# Designing a minibinder against *Desulfosporosinus* phosphate propanoyltransferase

Target sequence: LIQALNRLSSAFYILACQVRSRKTQELNEKRVPLGTSNRHIHLSQDDLEALFGKNYTLTVQKELSQPGQFAAQETVTLVGPKGSLEKVRVLGPVRKNTQVEISVTDCYKLGVEPVIRDSGQHEGTPGLEIAGPVGNVKLEAGVLVASRHIHLHSDDAKEWSLEDGDRVRVKVESRRPMVYEDVLIRVSDQYRKEMHLDMDEANAALIDATSQGKLMGV

Starting binder, 90 residues: SNNYSGERAKRNAEKEAFMLQIMKEIGMSEERLNDLREIFPSLNSKELEELLPALREMVAIKGQEQGKDITVEQMMKMTDDEVIAFVKSL

This is the structural model for those sequences.
């Protein structure tokens, strides 16, 4: 009967709406600390040695919020077609591939194309020259503007019913309120709950060390 | 990284397309189908997996009401194409 099939379609439609509404209500209860990521570089071992010397090891200046990561005492200069950026912080430990993370503002100063990517995604990204105390490296790719994202420990992700790769919106209540859309969820047992924004993004909302983000549905 | 995101998106798109096809076959209005096209991408894999068995259960129950020899357990084991064919027979 047409009537009976219409009731089935209506029941399923209502269920789908309810699932979305429940997800939204549960997310709206969740808060995440905000962290600002200043311009920095992650180095491969080969590039570390080319810049600082054979068998060089980084010196820990400060442990970072994410377990096992640190800001090194070492810095490099980034050299682009239109300018340079000095004293760019090296983060450790070393990685397989060198990656430069900068803001859109930094890209314009250097004369490189601002290309937004998730960390580790270097396809189509520009390179630039990196200068260190004992040598230089011509980086062919790996200069990116990092996508805003939330790191979650797997326990938090389970509690929040979020999966690696999900996208959410985040509201920041500050003197200059902002809603950030398209915020990538990244899940790992090596992560501690924190949303990461670049300096341009953080300044848009006047974020400070106590700022928190409220999760919102898509 | 990138690879996980693309694989999950593809699997979710297949689940969404299946559910939309079933709803279209049973005569859901185009207005509500458009609403579902907005709702489904907002759901993750866990939430889509909540909807899929619910849909199959509803289809099985509807089939039973129409005298079809089908159980919920049998419906859960059918392929997506078999479910679509079953719905077309209703």
């Amino acid at each position: 009967l047409i009537q009976a099939l219409n009731r089935l379609s209506s029941a399923f439609y209502i269920l789908a709406c309810q699932v979305r509404s429940r997800k939204t209500q549960e997310l709206n209860e969740k808060r995440v600390p905000l962290g600002t990521s200043n311009r920095h570089i992650h180095l491969s071992q080969d590039d570390l040695e080319a810049l600082f010397g054979k068998n060089y090891t980084l010196t820990v200046q400060k442990e970072l919020s994410q377990p096992g990561q640190f800001a090194a005492q070492e810095t490099v200069t980034l050299v682009g077609p239109k300018g340079s950026l000095e004293k760019v912080r090296v983060l450790g430990p070393v990685r397989k591939n060198t990656q430069v993370e900068i803001s859109v503002t930094d890209c314009y100063k250097l004369g490189v194309e601002p290309v937004i990517r998730d960390s580790g995604q270097h396809e189509g990204t520009p390179g630039l020259e990196i200068a260190g105390p004992v040598g230089n490296v011509k980086l062919e790719a790996g200069v990116l503007v990092a996508s805003r994202h939330i790191h979650l420990h797997s326990d938090d992700a389970k509690e929040w019913s979020l999966e690696d790769g999900d996208r959410v919106r985040v509201k920041v209540e500050s003197r200059r309120p902002m809603v950030y859309e398209d915020v990538l969820i990244r899940v790992s047992d090596q992560y501690r709950k924190e949303m990461h924004l670049d300096m341009d993004e953080a300044n848009a909302a006047l974020i400070d060390a106590t700022s928190q983000g409220k999760l919102m549905g898509v | 990284s990138n690879n996980y995101s693309g694989e999950r998106a593809k699997r979710n798109a297949e689940k969404e397309a299946f559910m939309l096809q079933i709803m279209k076959e049973i005569g859901m209005s185009e207005e509500r189908l458009n609403d579902l096209r907005e709702i489904f991408p907002s759901l993750n894999s866990k939430e889509l997996e909540e909807l899929l068995p619910a849909l199959r259960e509803m289809v099985a129950i509807k089939g039973q009401e129409q005298g079809k020899d089908i159980t919920v357990e049998q419906m859960m084991k059918m392929t997506d194409d078999e479910v679509i064919a079953f719905v077309k027979s209703l």

The site centers on a target helix that presents Leu8, Phe12, Tyr13, Ala16 and Val19, followed by the basic residues Arg20, Arg22 and Lys23. Nearby lies a largely acidic stretch, Ser161 to Asp166. The binder meets this surface with three helices and the loops beside them. Every structure and binding outcome described here is computed, not measured.

## 1. L55N and M58R

In the binder's third helix, Leu55 rests against target Phe12, and Met58 against Leu8, Ala11 and Phe12. The variant scores far below the starting design and has no reliable docked position. Putting polar groups on this hydrophobic patch probably costs too much, though either mutation could be responsible.

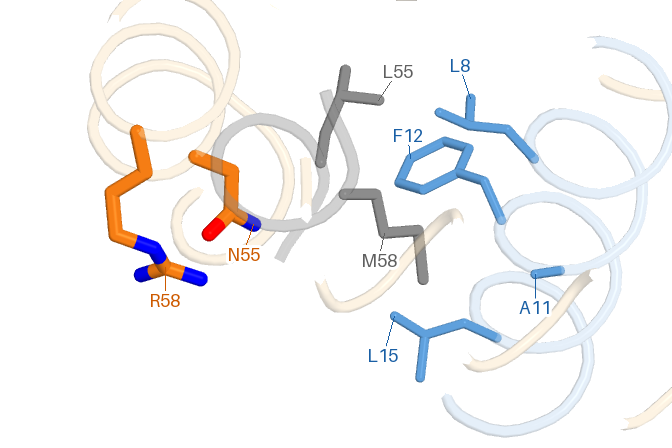
L55N and M58R overlaid on the earlier pose near target Leu8, Ala11, Phe12 and Leu15, with old side chains gray, new ones orange and target residues blue. Each close-up shows one of several predicted models, with close polar atoms joined by dashes; a bond that most other predictions lack is treated as absent in the text.

## 2. D35E and E47A

Binder Asp35 touches and hydrogen-bonds to target Tyr13, while Glu47 lies against Val19 and forms a salt bridge with Lys23. The pair is expected to reduce affinity. Glu35 preserves the tyrosine interactions, but Ala47 keeps only a nonpolar contact with Lys23. The lost charge pairing and reach are the likelier cause.

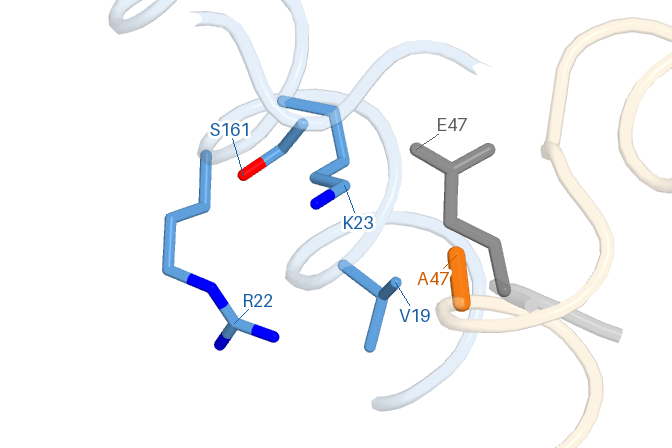
E47A beside target Val19, Arg22 and Lys23.

## 3. G27Q and I39V

Binder Gly27, in a loop, only grazes target Asn6. Ile39, in the second helix, covers Ala16, Cys17 and Arg20. The calculation strongly disfavors this variant and cannot place it with confidence. The loop may need glycine's backbone freedom, or the shorter valine may cover too little.

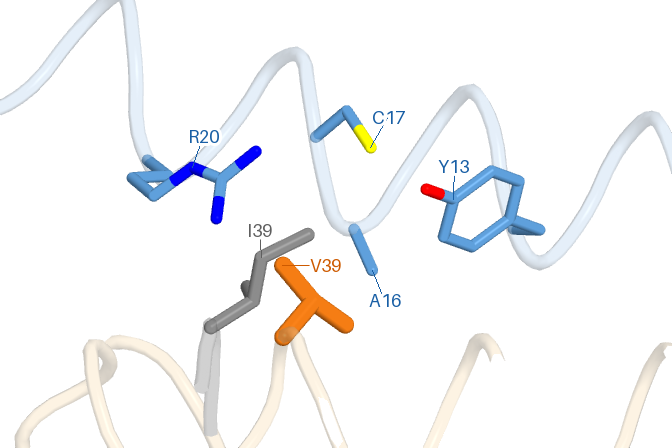
I39V with target Tyr13, Ala16, Cys17 and Arg20.

## 4. I26M and R32M

Ile26, in the binder's first helix, meets target Leu5, Leu8 and Ser9. Arg32 hydrogen-bonds to Ser10 and leans on Tyr13. Predicted binding is essentially unchanged, and the starting design stays. Met26 retains only Leu8, and Met32 only Tyr13. New contacts elsewhere, including binder Leu36 with target Phe12, may offset the losses.

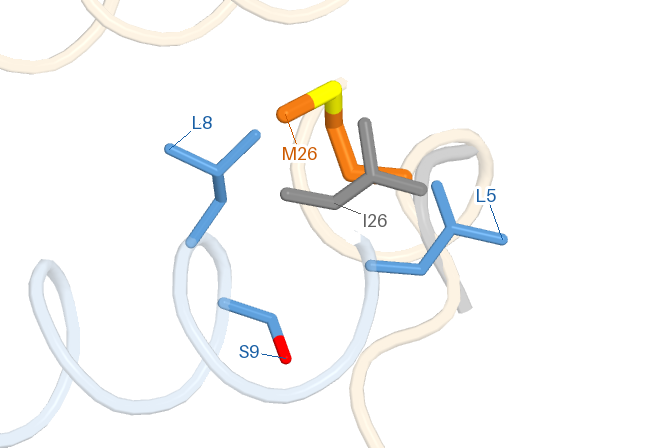
I26M next to target Leu5, Leu8 and Ser9.

## 5. P41A and K62I

Binder Pro41 has no consistent target contact, and Lys62, in the third helix, lies over target Ala4 and Leu8. This variant is predicted to bind more tightly and becomes the best design so far, carrying both mutations forward.

Ala41 also stays clear of the target, while Ile62 meets the same residues as the lysine. Elsewhere, binder Arg8 gains a salt bridge with target Glu163, and Met23 shifts from Ser9 to Leu8. An uncharged, branched side chain plausibly suits Ala4 and Leu8 better, but removing proline could also help the second helix.

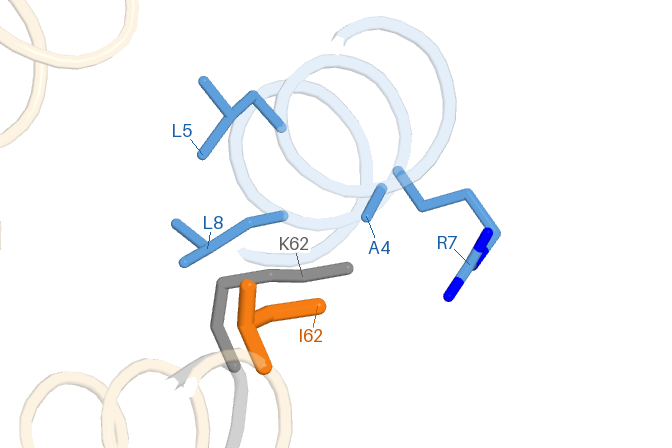
K62I among target Ala4, Leu5, Arg7 and Leu8.

## 6. N44L and E47D

Binder Asn44, in the loop before the third helix, touches target Glu163 and hydrogen-bonds to Asp166 and the Ser161 backbone. Glu47 contacts Val19 and pairs with Lys23. The result scores far below the best design so far, with no dependable pose. Leucine cannot make the side-chain hydrogen bonds, and aspartate may be too short for the salt bridge.

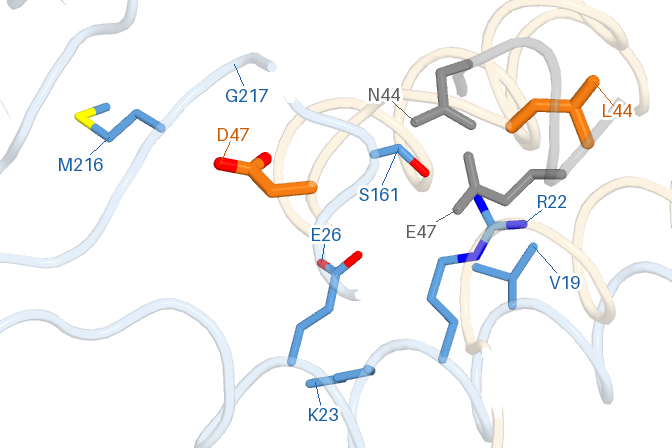
N44L and E47D near target Val19, Arg22, Lys23 and Ser161.

## 7. N44Y and M58K

Binder Asn44 again starts from its polar contacts with target Ser161, Glu163 and Asp166, and Met58 from the patch of Leu8, Ala11 and Phe12. The variant is expected to be a stronger binder, and both mutations are kept in the new best design so far.

Tyr44 settles against target Lys23, Leu162 and Asp166 and hydrogen-bonds to the Arg167 backbone. Lys58 maintains methionine's contacts, presumably through its hydrocarbon stem. Tyrosine's combination of a broad ring and a polar tip is an attractive explanation, although it is not tested alone. Lysine's acceptability at 58 also shifts suspicion in variant 1 toward L55N.

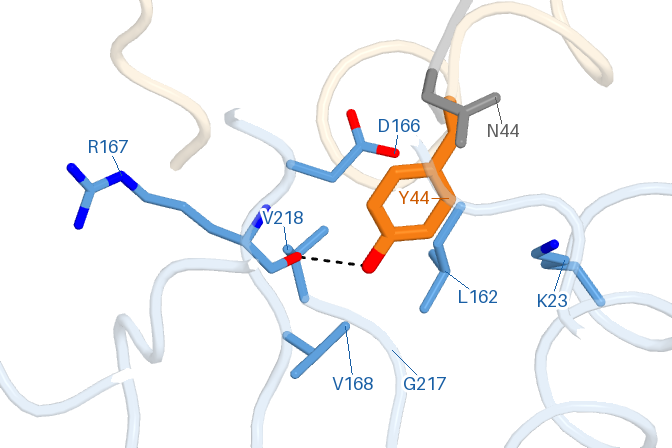
N44Y with target Lys23, Leu162, Asp166 and Arg167.

## 8. Y44F and L55Q

Binder Tyr44 sits by target Lys23, Leu162 and Asp166, bonded to the Arg167 backbone, and Leu55 touches Phe12. The calculation heavily disfavors the pair and leaves the binding mode uncertain. Phenylalanine lacks the hydroxyl, and glutamine brings a polar amide to Phe12. Both amides tried at 55 accompany large losses, though always with a second mutation.

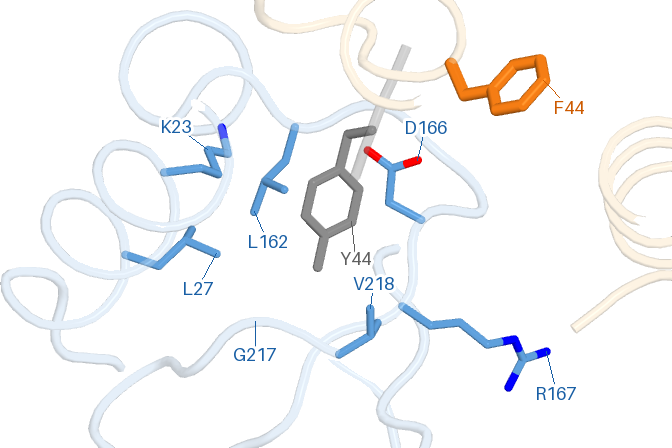
Y44F superimposed on the earlier pose by target Lys23, Leu162, Asp166 and Arg167.

## 9. M28N and Y44W

Met28, in the binder's loop after the first helix, touches target Ser9, while Tyr44 lies between Lys23 and the residues around Asp166. Much weaker binding is predicted. Asn28 hydrogen-bonds to Ser9, and Trp44 extends to Leu27 and Val168 but loses the bond to Arg167. The extra ring surface may not repay that loss, or removing methionine may loosen the binder's own packing.

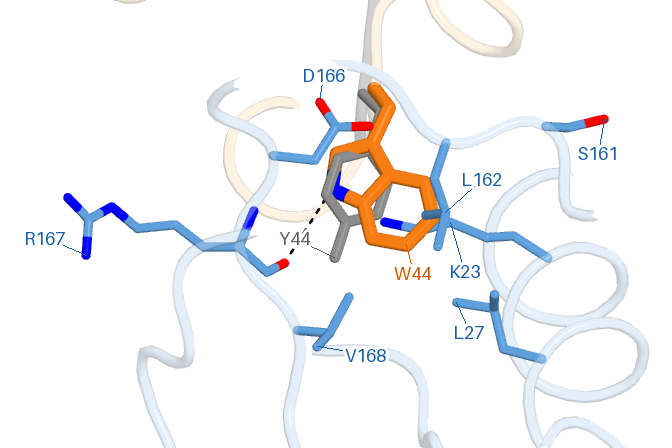
Y44W among target Lys23, Leu27, Leu162, Asp166, Arg167 and Val168.

## 10. M19Q and M28Q

Binder Met19, in the first helix, just brushes target Phe12, and Met28 contacts Ser9. The variant falls far below the best design so far in the calculation, and its placement is unreliable. Such modest contacts do not explain the drop. The methionines may support the binder's fold in a way that polar glutamine cannot.

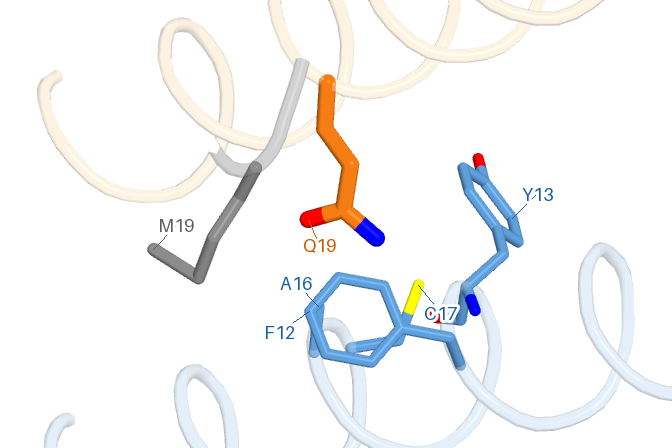
M19Q overlaid on the earlier pose near target Phe12, Tyr13 and Ala16.

## 11. I39A and Y44D

Binder Ile39 now spans target Tyr13, Ala16, Cys17 and Arg20, and Tyr44 reaches the Arg167 backbone. These mutations are expected to reduce affinity sharply, and no convincing complex emerges. Both remove considerable surface, and aspartate would also bring negative charge near target Asp166.

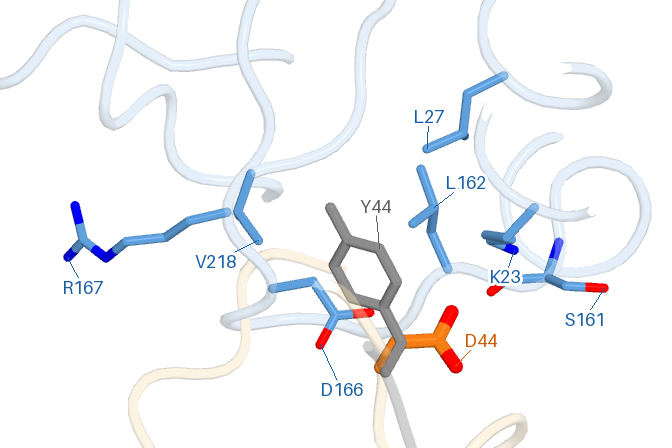
Y44D laid over the earlier pose beside target Lys23, Leu162, Asp166 and Arg167.

## 12. Y44D and E47A

Binder Tyr44 and Glu47 both contact target Lys23, the former with its ring and the latter through a salt bridge. This variant is expected to be a far weaker binder. Asp44 hardly reaches Lys23 or Ser161, Ala47 loses the salt bridge and Val19, and binder Lys46 loses its hydrogen bond to Ser161. The combination appears to loosen this whole end of the interface.

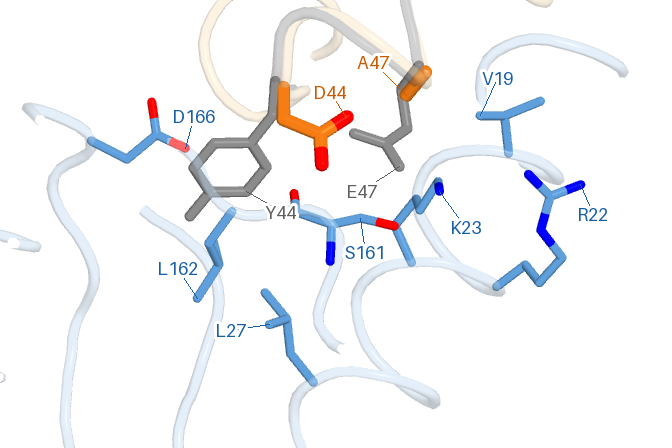
Y44D and E47A around target Val19, Lys23, Ser161 and Asp166.

## 13. Y44Q and K46R

Binder Tyr44 combines ring contacts with its bond to target Arg167, and Lys46 hydrogen-bonds to Ser161. The pair scores far below the best design so far. Arg46 keeps the Ser161 bond, and Gln44 still touches Asp166 and bonds to Arg167, but no longer meets Lys23 or Leu162. This suggests that the hydrogen bond alone cannot replace tyrosine.

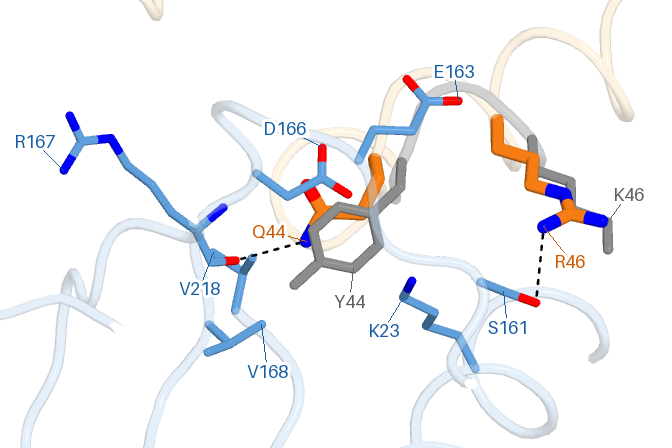
Y44Q and K46R near target Lys23, Ser161, Asp166 and Arg167.

## 14. N3L and D35P

Asn3, near the binder's N-terminus, makes no lasting target contact, and Asp35 now touches target Tyr13 without a hydrogen bond. The calculation shows no clear preference, so neither mutation is kept. Leu3 stays off the target and Pro35 still meets Tyr13, which suggests that position 35 does not need a carboxylate.

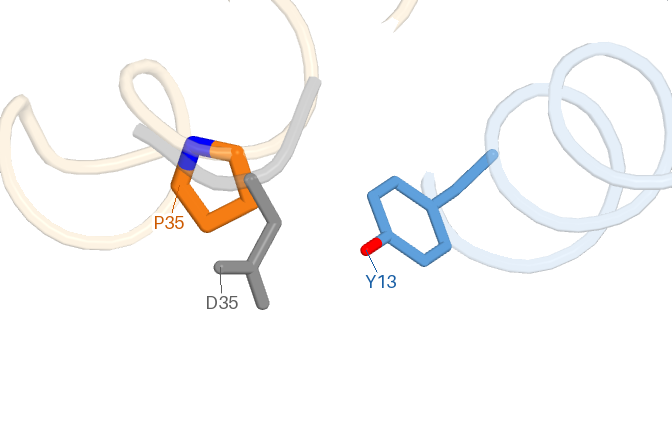
D35P beside target Tyr13.

## 15. R32I and E50N

Binder Arg32 lies along target Tyr13, and Glu50, in the third helix, forms a salt bridge with Arg22. The variant is strongly disfavored by the calculation, which finds no trustworthy pose. Since methionine was tolerated at 32, the lost salt bridge is the leading suspect, although branched isoleucine might also disturb the second helix.

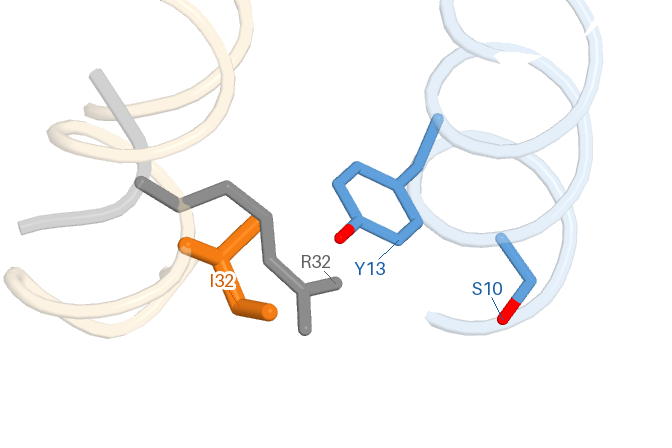
R32I near target Ser10 and Tyr13.

## 16. R32K and I39V

Binder Arg32 and Ile39 both touch target Tyr13, with Ile39 also covering Ala16, Cys17 and Arg20. Expected affinity stays about level, and the best design so far stands. Both new residues leave Tyr13, but Val39 holds its other partners and binder Leu36 picks up the tyrosine. Valine's tolerance here points to G27Q as the problem in variant 3, though the background differs.

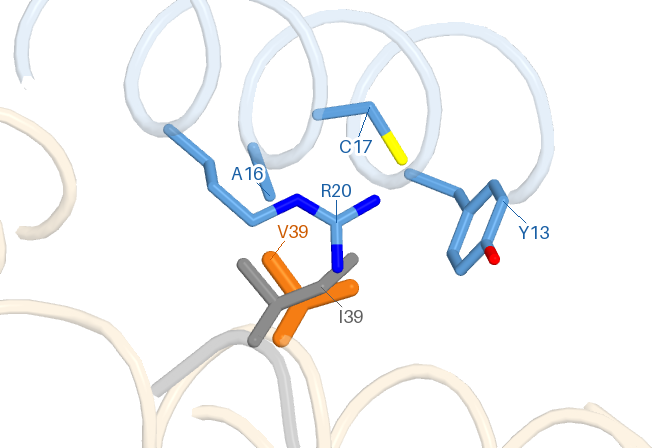
I39V against target Tyr13, Ala16, Cys17 and Arg20.

## 17. R8E and Y44D

Arg8, in the binder's first helix, forms salt bridges with target Glu163 and Asp166 and hydrogen-bonds to the Asp164 backbone. Tyr44 adjoins the same stretch. The variant is predicted to bind much more weakly. Glu8 makes no stable contact, and Asp44 forms a salt bridge with Lys23 but gives up the tyrosine's other partners. Charge repulsion from this acidic region probably adds to the cost of the lost contacts.

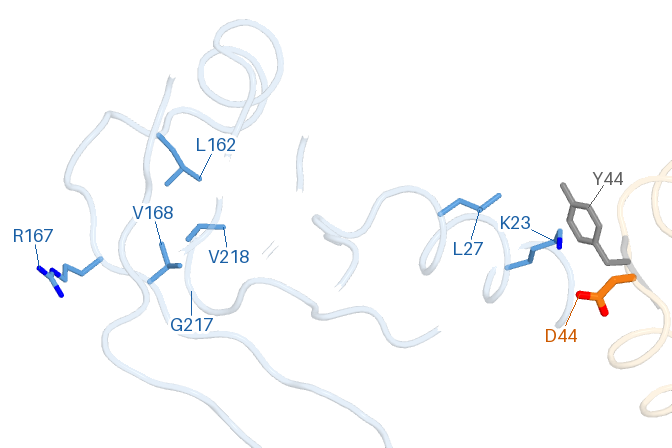
Y44D with target Lys23, Leu162 and Arg167.

## The best design and what the target wants

Variant 7 is the best overall. It carries P41A, N44Y, M58K and K62I, has a confidently modelled interface, and is predicted to bind much more tightly than the starting design.

Final sequence: SNNYSGERAKRNAEKEAFMLQIMKEIGMSEERLNDLREIFASLYSKELEELLPALREKVAIIGQEQGKDITVEQMMKMTDDEVIAFVKSL

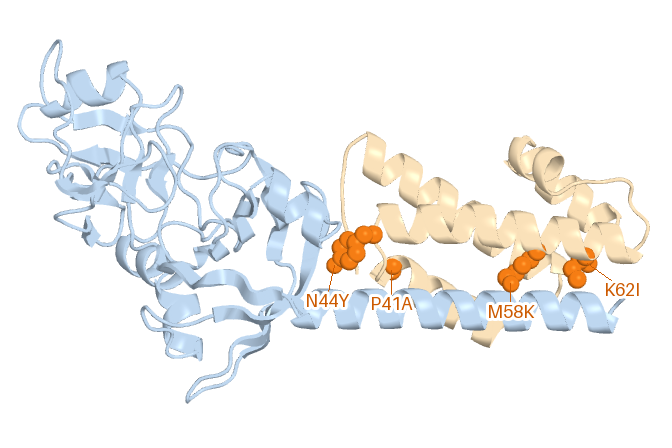
The final complex, with the target pale blue, the binder pale orange and side chains that differ from the start as orange spheres.

The predictions favor nonpolar cover along the target helix. Binder Met23, Leu36, Phe40, Leu51 and Leu55 surround target Phe12, while Ile26 and Ile62 meet Leu8. Position 58 accepts methionine or lysine, and 39 accepts isoleucine or valine over Ala16 and Cys17. Positions 32 and 35, beside Tyr13, appear more permissive.

Around this core, the calculations favor complementary charges: binder Glu47 and Glu50 facing target Lys23 and Arg22, and binder Arg8 facing Glu163 and Asp166. At 44 they favor tyrosine, which both contacts Lys23 and Leu162 and bonds to the Arg167 backbone. Every replacement tried for it belongs to a variant predicted to be much weaker.

Because mutations come in pairs, individual assignments remain inferences. With that limit, the predictions argue against amides at 55, polar replacements for Met19 and Met28, replacing Gly27, shortening or neutralizing the glutamates at 47 and 50, and placing acidic residues at 8 or 44.